# Tuning an antibody against the FKBP-type domain of trigger factor

The target is the FKBP-type prolyl isomerase domain of trigger factor, a bacterial chaperone, from Maridesulfovibrio salexigens. The binding site combines a hydrophobic patch rich in phenylalanine with a neighbouring loop that carries several acidic residues.

Target sequence: GELASVTFSAEMDGEPIPGVQADNFDLPIGEGHSLEEFEEFVKTLKAGESGETDITFPEDFINSDLAGKTATMKVTVHAVKERKMP

The binder is an antibody Fv, made of heavy-chain and light-chain variable domains.

Starting design: VH: QVQLVESGGGVVRPGRSLRLSCAASGFTFSDYNMNWVRQAPGKGLEWVAYISRNGSRKYYRDSVKGRFTISRDDSKNTLYLQMNSLRTEDTAVYYCARDPGVSTSKKKKPKTGQVWGLGTTVTVSS VL: DIVMTQSPLSLSVTPGEPASISCRSSQSNSNIFIEDLFDWYLQKPGHSPQLLIYLASNRASGVPDRFSGSGSGTEYTLKISRVEAEDVGVYYCMQPLYRPMTFGQGTKLEIK

In silico complex, binder last:
Amino acid sequence: GELASVTFSAEMDGEPIPGVQADNFDLPIGEGHSLEEFEEFVKTLKAGESGETDITFPEDFINSDLAGKTATMKVTVHAVKERKMP
Amino acid sequence: QVQLVESGGGVVRPGRSLRLSCAASGFTFSDYNMNWVRQAPGKGLEWVAYISRNGSRKYYRDSVKGRFTISRDDSKNTLYLQMNSLRTEDTAVYYCARDPGVSTSKKKKPKTGQVWGLGTTVTVSS
Amino acid sequence: DIVMTQSPLSLSVTPGEPASISCRSSQSNSNIFIEDLFDWYLQKPGHSPQLLIYLASNRASGVPDRFSGSGSGTEYTLKISRVEAEDVGVYYCMQPLYRPMTFGQGTKLEIK
Repeated sequence: GELASVTFSAEMDGEPIPGVQADNFDLPIGEGHSLEEFEEFVKTLKAGESGETDITFPEDFINSDLAGKTATMKVTVHAVKERKMP
Repeated sequence: QVQLVESGGGVVRPGRSLRLSCAASGFTFSDYNMNWVRQAPGKGLEWVAYISRNGSRKYYRDSVKGRFTISRDDSKNTLYLQMNSLRTEDTAVYYCARDPGVSTSKKKKPKTGQVWGLGTTVTVSS
Repeated sequence: DIVMTQSPLSLSVTPGEPASISCRSSQSNSNIFIEDLFDWYLQKPGHSPQLLIYLASNRASGVPDRFSGSGSGTEYTLKISRVEAEDVGVYYCMQPLYRPMTFGQGTKLEIK
């Protein structure tokens, strides 16, 4: 597994989504810590790059404020790391 | 008040079928993903099946795939579990459970976790 | 599937004394959208499970303040500050974040 160190935020209808943001967060890739669509977008970015993408949440998403809706995710990738197991 | 009430349990021989029902009240049933969870006598809790709020996604525990079918009728506020080709290891109390509602809004108190039914007993024995 | 491992599996407690139950998850119960979606349930003898703690640390309605939850990531703890006779039953940890939902093995609490 890989880790991506990211800073991200999300907006819906031009307004920030409360609680969907982080600075320098180590995001495990491929372990279900985010949506697959978001993870694939993060993989397109190199260390030091920023981008944004629209993410549509599944209708059955556990967070009911987001289920079935589309948000704009803004992300900066700081580093890509290999996850090491002891 | 939020309530889930299961019915349809009984005693049957292996190879037979049963259909469980779960009547929901006190909330907007169509807004929630639903689950069946079971508990064999003297054992822990075990997830059985899941259906999304729009019915488009269904998942099953491996040991029941191909034998059990989860479904919902939102017009009747009812969740179902059709259980075919029953085996002795399916003996359990079956609970229906509503997925939790979770909010990121700081102005709203987070909703409680899962809401559980009272259970209906299925006994499969020769 | 996410494996939830409880410790201990059995407790015998003198009334009025504290009790503590641990639960370890094989994967973090947080993601970028939801932090610490992790519940504790009590199943009293002859009854269905009842919610005690949700979102790791929030007491459900009607739950006495002697129950508290803590932890984050993969490690969670339920504490009972002073065990009472009505607290007898089996305690389960459960994660509903990743499908399928999964439960710990249960911890049976008895009064000695």

Residues are numbered sequentially along each chain, without an antibody numbering scheme. At the start, light-chain CDR-L1 lies against the target's hydrophobic patch, around Phe8, Phe25 and Phe38, while the heavy chain faces the target loop from Glu59 to Asp65.

Each round mutates the template, meaning the best design so far, and is judged against it. All structures and binding outcomes here come from prediction, and none is measured.

Round 1. Heavy-chain Ser105 to Arg in CDR-H3 is paired with light-chain Pro96 to Tyr in CDR-L3. The old residues only graze target Asp65 and Ile62, respectively. In this variant, the binder's predicted hold on the target is weaker, and the template stays. No reliable bound structure emerges, so the cause is unclear and could lie with either mutation.

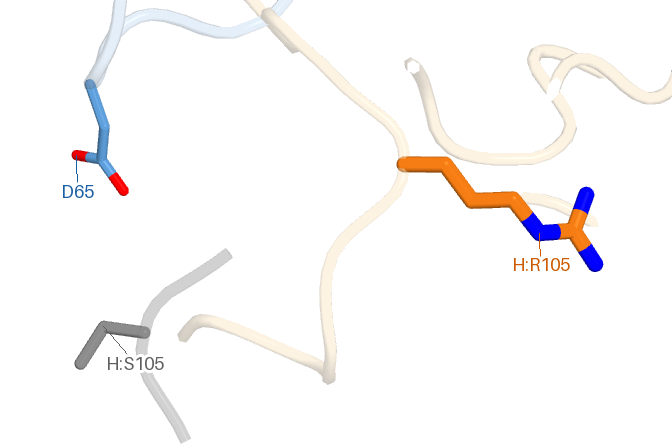
Heavy-chain Ser105 to Arg near target Asp65, overlaid on the template's pose, with the old side chain gray, the new one orange and the target blue. Each close-up shows one of several predicted models, with close polar atoms joined by dashes; the text follows the consensus of the predictions, so the two can differ.

Round 2. Heavy-chain Ser52 to Arg changes a small CDR-H2 residue that rests against target Asp60. Predicted affinity is badly compromised, and the mutation is dropped. The variant cannot be placed on the target with confidence. A positive charge beside an aspartate looks attractive, but arginine may be too large for a spot surrounded by other binder side chains.

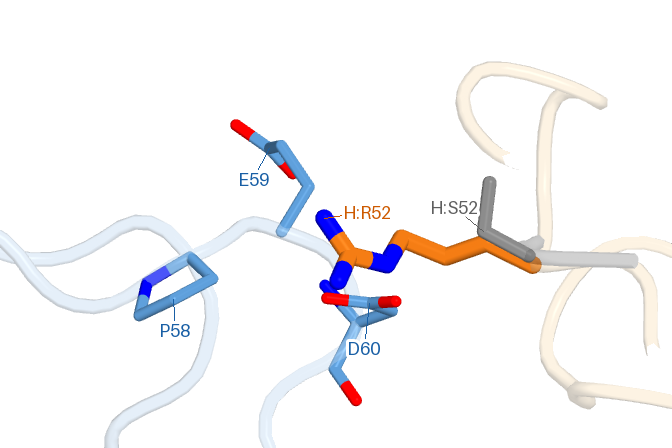
Heavy-chain Ser52 to Arg, overlaid on the template's pose, with target Pro58, Glu59 and Asp60.

Round 3. Light-chain Ile32 to Thr alters a CDR-L1 residue that nestles against target Phe8, Phe25, Ser34 and Phe38 and shares a backbone hydrogen bond with target His33. Our computational screen predicts weaker binding, so isoleucine stays. The new contacts are uncertain, but a smaller, polar side chain probably suits these aromatic rings poorly.

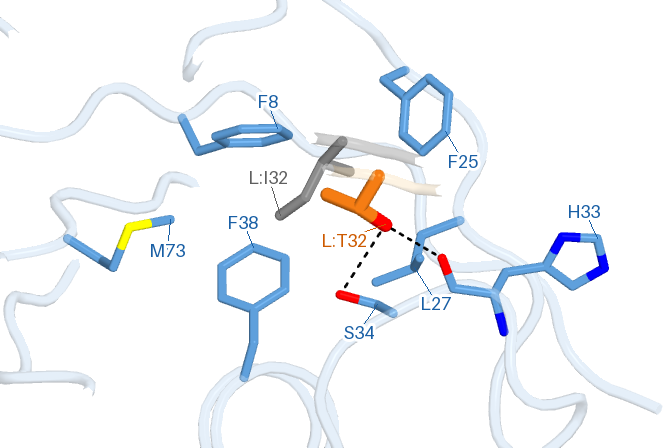
Light-chain Ile32 to Thr among target Phe8, Phe25, His33, Ser34 and Phe38.

Round 4. Light-chain Ser30 to Phe and Asn31 to His arrive together in CDR-L1. Both old residues meet target His33, the serine through a backbone hydrogen bond and the asparagine through packing. On a computed first pass, the pair seems to help binding, and it enters the template. Phe30 keeps the hydrogen bond and adds contact with target Phe25, while His31 touches target His33, Ser34 and Phe61. The two rings plausibly cover more of the aromatic patch, though their contributions cannot be separated.

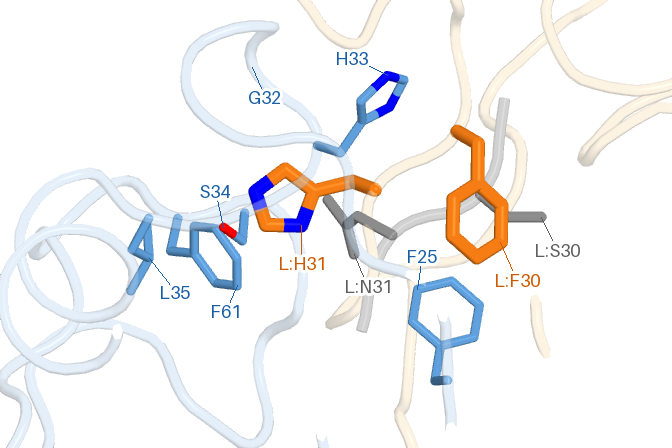
Light-chain Ser30 to Phe and Asn31 to His, with target Phe25, His33, Ser34 and Phe61.

Round 5. Heavy-chain Tyr50 to Asn replaces a CDR-H2 residue that leans on target Asp60 and hydrogen bonds to it. The mutation is predicted to make the binder far less potent and is discarded. No dependable complex is modelled. Asparagine can also donate a hydrogen bond, but it is probably too short to reach where the tyrosine hydroxyl does.

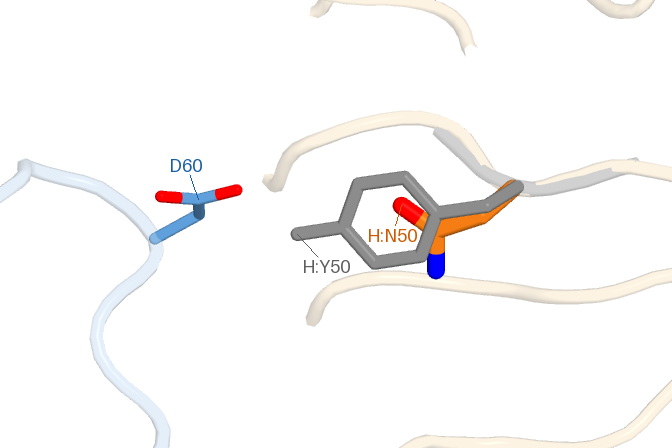
Heavy-chain Tyr50 to Asn, overlaid on the template's pose, beside target Asp60.

Round 6. Heavy-chain Asn33 to Tyr changes a CDR-H1 residue that touches target Asp60 and hydrogen bonds to its backbone. The binder's modelled hold is much weaker, and the template stands. The variant has no trustworthy placement, but a large ring may well crowd the residues gathered around that aspartate.

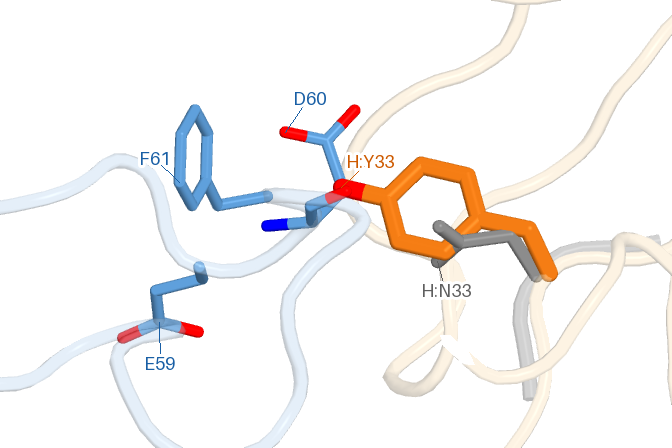
Heavy-chain Asn33 to Tyr, overlaid on the template's pose, with target Glu59, Asp60 and Phe61.

Round 7. Light-chain Pro96 to Ile revisits the CDR-L3 residue that just brushes target Ile62. Predicted affinity improves, and the mutation is carried forward. Isoleucine makes no consistent target contact, and a few contacts elsewhere disappear, including that of light-chain Phe33 with target Phe61. The contacts do not explain the gain, which might come from a change in the loop's shape or internal packing.

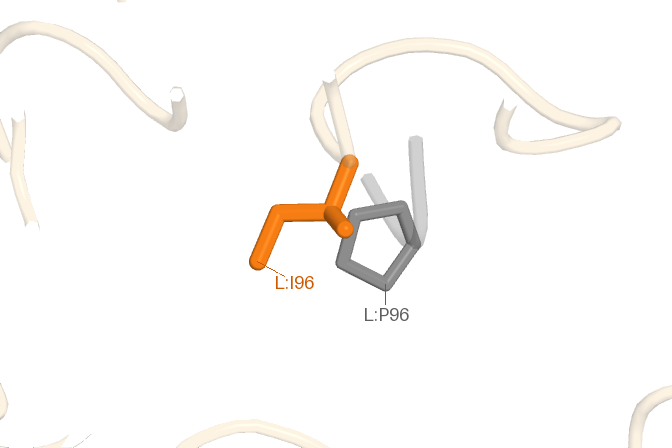
Light-chain Pro96 to Ile, with no target residue close enough to draw.

Round 8. Light-chain Ile32 to Val is combined with light-chain Leu97 to Val. The isoleucine sits against target Phe8, Phe25, Leu27 and Ser34, while the leucine skims target Gly32 and His33. The screen predicts much weaker binding, and neither mutation is kept. Val32 retains the backbone bond to target His33 but no longer reaches Leu27, and Val97 makes no lasting contact. Poorer filling of the hydrophobic patch would fit round 3, although the second mutation may share the blame.

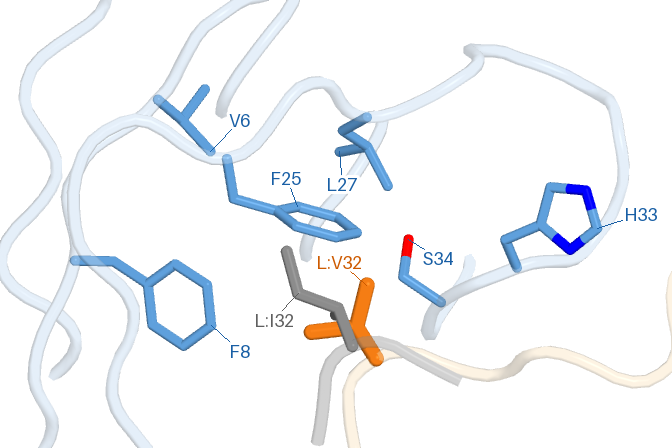
Light-chain Ile32 to Val among target Phe8, Phe25, Leu27, His33 and Ser34.

Round 9. Heavy-chain Gly101 to Gln adds a side chain at a CDR-H3 position with no regular target contact. In the prediction it seems to help binding, and the variant becomes the template. Gln101 settles against target Ser64, and neighbouring heavy-chain Val102 gains backbone hydrogen bonds to target Ile62 and Ser64. Replacing a flexible glycine may steady the loop in a shape that pairs with the target's backbone.

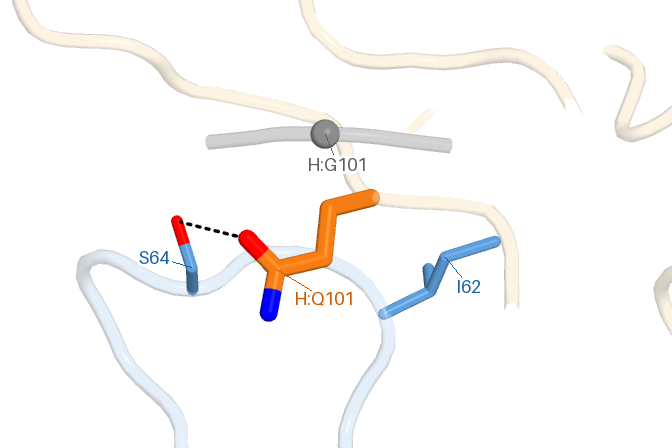
Heavy-chain Gly101 to Gln, with target Ile62 and Ser64.

Round 10. Heavy-chain Asn33 to Thr returns to the residue that hydrogen bonds to the backbone of target Asp60. The mutation leaves predicted potency about the same, so the template is unchanged. Threonine loses the bond and only grazes the aspartate. Taken with round 6, this suggests that modest size matters more here than the hydrogen bond does.

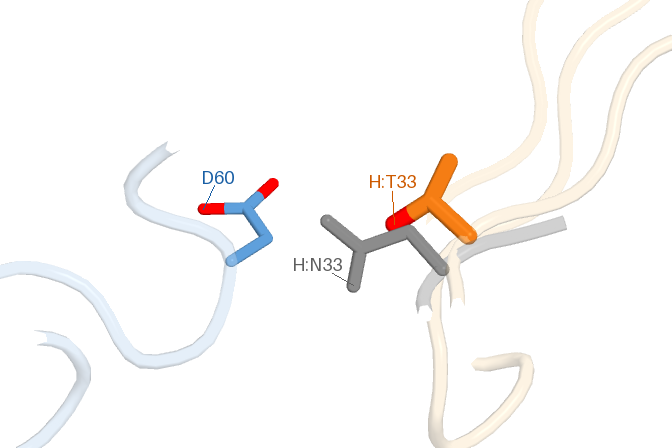
Heavy-chain Asn33 to Thr beside target Asp60.

Round 11. Light-chain Phe33 to Tyr adds a hydroxyl to a CDR-L1 ring surrounded by target Phe8, Val20, Leu35, Phe38, Phe57 and Met73. The predicted hold is far weaker, and phenylalanine stays. Tyrosine trades target Leu35, Phe38 and Met73 for Phe61, Leu66 and a backbone hydrogen bond to Asn63, while light-chain Phe30 loses its contacts. A hydroxyl is likely costly to bury in such an oily pocket.

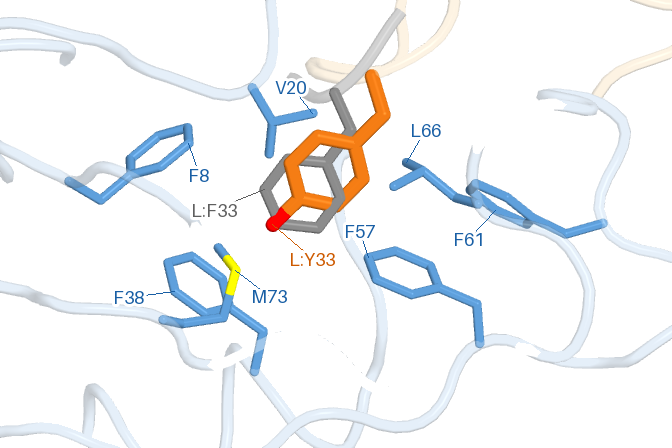
Light-chain Phe33 to Tyr among target Phe8, Val20, Phe57, Phe61 and Leu66.

Round 12. Heavy-chain Asn54 to Ser accompanies light-chain Phe33 to Trp. The asparagine lies against target Glu59, and the phenylalanine fills the pocket just described. Computed affinity is compromised, and both are set aside. Tryptophan keeps the pocket contacts and adds target Ser34 and Phe61, but light-chain Ile32 loses target Leu27. Ser54 hardly reaches target Glu59, whose salt bridge with heavy-chain Arg53 also goes. Either a crowded pocket or a looser grip on the acidic loop could be responsible.

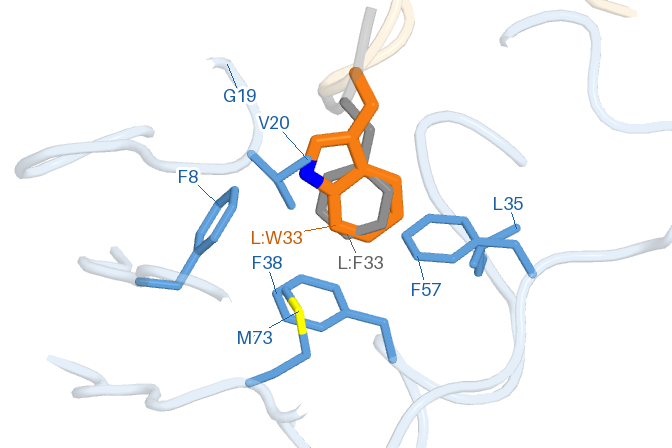
Light-chain Phe33 to Trp among target Phe8, Val20, Leu35, Phe38, Phe57 and Met73.

Round 13. Light-chain Tyr98 to Lys swaps a CDR-L3 residue that hydrogen bonds to the backbone of target Glu31. Our screen predicts stronger binding, and lysine joins the template. It makes the same hydrogen bond, so the contacts alone show no reason for the gain. Attraction between its positive charge and the glutamate is a reasonable guess.

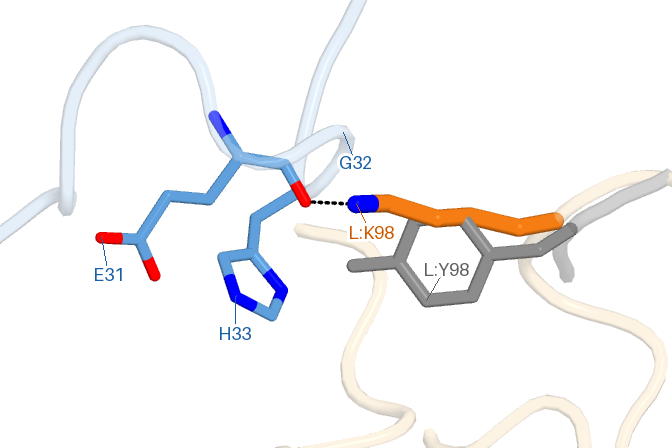
Light-chain Tyr98 to Lys, with target Glu31, Gly32 and His33.

Round 14. Heavy-chain Arg53 to Lys is paired with light-chain Leu37 to Val. The arginine forms a salt bridge with target Glu59 and hydrogen bonds to its backbone, while the leucine touches target Ile62. As modelled, the pair seems to hurt binding and is dropped. Lys53 only skims target Glu59 and Ala67, and Val37 scarcely meets Ile62. Both mutations preserve chemical character but shorten reach, and either could account for the loss.

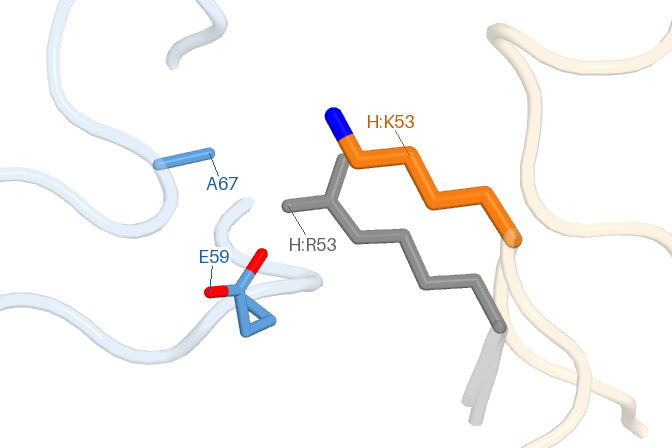
Heavy-chain Arg53 to Lys, with target Glu59 and Ala67.

Round 15. Heavy-chain Val102 to Ile enlarges a CDR-H3 residue that rests on target Ile62 and Asn63 and pairs its backbone with target Ile62 and Ser64. The binder is predicted to be about as potent as before, so valine remains. Isoleucine makes the same contacts, and a few gains elsewhere bring no clear benefit. This position probably works largely through its backbone.

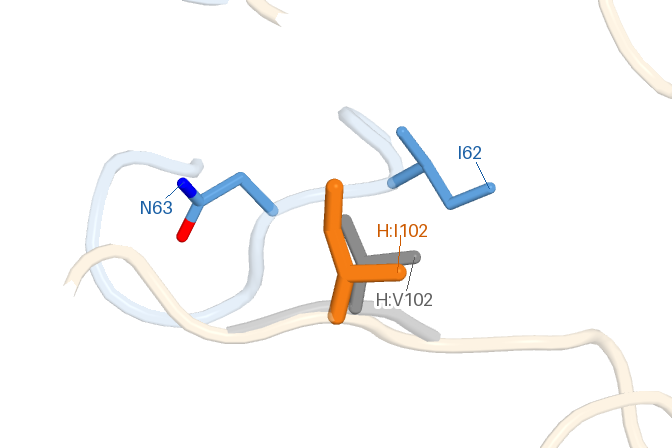
Heavy-chain Val102 to Ile, with target Ile62 and Asn63.

Round 16. Heavy-chain Pro100 to Tyr in CDR-H3 comes with light-chain Arg99 to Lys in CDR-L3. The proline lightly brushes target Ile62, and the arginine has no stable target contact. The predicted hold is stronger, and both mutations enter the template. Tyr100 packs against target Ile62, nearby CDR-H3 contacts with target Asn63 and Asp65 rearrange, and Lys99 stays out of steady contact. Better cover of the isoleucine is a plausible reason, but neither mutation is tested alone.

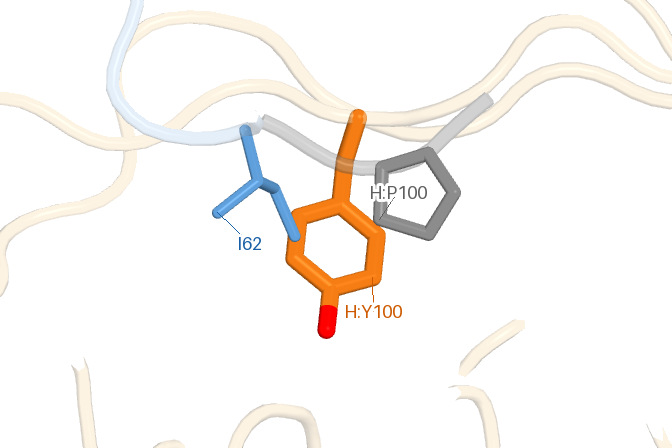
Heavy-chain Pro100 to Tyr beside target Ile62.

Round 17. Light-chain Phe33 to Tyr is tried on the updated template, where the ring touches target Phe8, Val20, Leu35, Phe38 and Met73. Expected affinity is compromised, and the template stands. This time tyrosine keeps all those neighbours and adds target Phe57 and Phe61. Lost packing therefore cannot explain both tyrosine results, whereas the cost of burying a hydroxyl could.

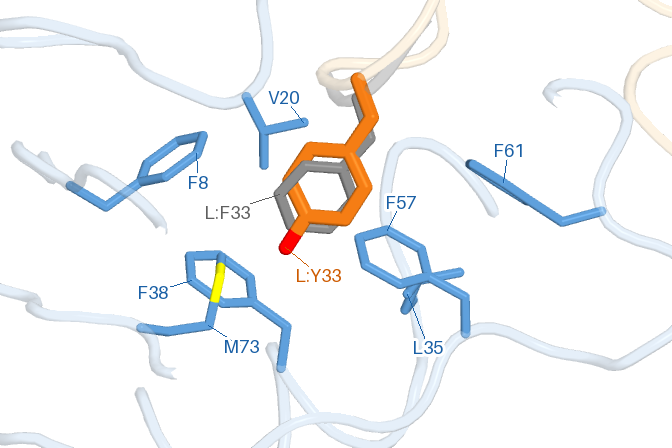
Light-chain Phe33 to Tyr among target Phe8, Val20, Leu35, Phe38, Phe57, Phe61 and Met73.

Round 18. Heavy-chain Ser52 to Lys puts a positive charge where serine rests against target Asp60. The screen predicts weaker binding, so serine is retained. Lysine still touches the aspartate but forms no salt bridge, and heavy-chain Arg57 loses its own bridge to that residue. As with arginine in round 2, a long cationic side chain seems to disturb an already crowded site.

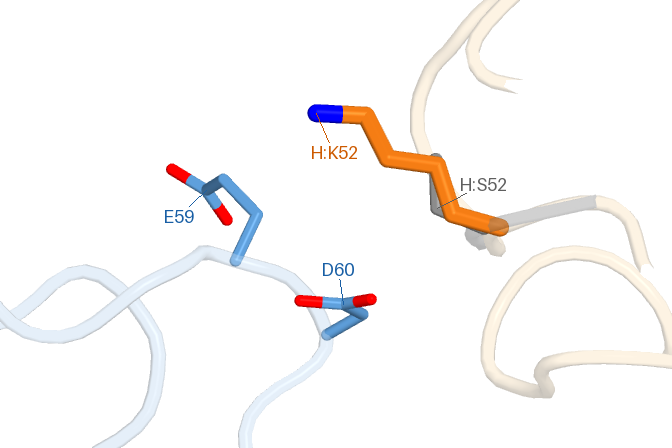
Heavy-chain Ser52 to Lys, with target Glu59 and Asp60.

The best design overall is the template from round 16, which has a confidently modelled interface and is predicted to bind far better than the start. It carries heavy-chain Pro100 to Tyr and Gly101 to Gln, along with light-chain Ser30 to Phe, Asn31 to His, Pro96 to Ile, Tyr98 to Lys and Arg99 to Lys.

Final design: VH: QVQLVESGGGVVRPGRSLRLSCAASGFTFSDYNMNWVRQAPGKGLEWVAYISRNGSRKYYRDSVKGRFTISRDDSKNTLYLQMNSLRTEDTAVYYCARDYQVSTSKKKKPKTGQVWGLGTTVTVSS VL: DIVMTQSPLSLSVTPGEPASISCRSSQSNFHIFIEDLFDWYLQKPGHSPQLLIYLASNRASGVPDRFSGSGSGTEYTLKISRVEAEDVGVYYCMQILKKPMTFGQGTKLEIK

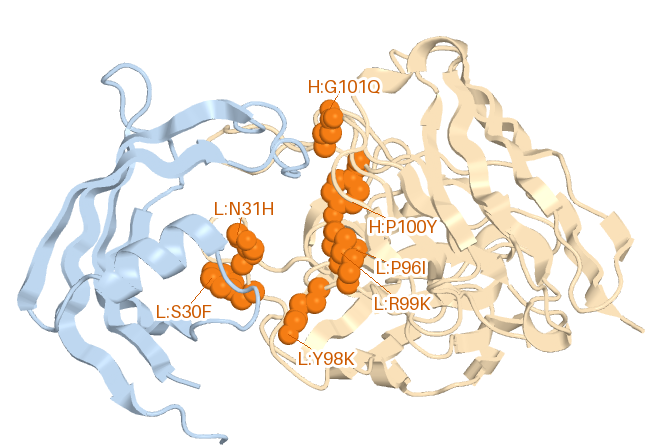
The whole final complex, with the target pale blue, the binder pale orange and side chains that differ from the start as orange spheres.

So what does this target want from a binder? On its hydrophobic patch, the predictions favor closely fitting nonpolar side chains: light-chain Ile32 against target Phe8, Phe25 and Leu27, and light-chain Phe33 in the adjoining pocket. Light-chain Phe30 and His31, favored as a pair, extend that cover. Nearby, light-chain Lys98 supplies a positive charge that forms a salt bridge with target Glu31 in the final model.

Along the acidic loop, the predictions favor polar partners with enough reach. Heavy-chain Arg53 meets target Glu59, and heavy-chain Tyr50 and Arg57 meet target Asp60, with compact residues at heavy-chain positions 33 and 52. Further along, heavy-chain Tyr100 and light-chain Leu37 cover target Ile62, heavy-chain Gln101 rests on target Ser64, and valine or isoleucine at heavy-chain 102 pairs with the target's backbone.

The predictions argue against hydroxyl groups at light-chain 32 and 33, a bulky ring at heavy-chain 33, long positive side chains at heavy-chain 52 and a short replacement for heavy-chain Tyr50. Extra contacts or a complementary charge appear to help only where the side chain also suits the space and polarity around it.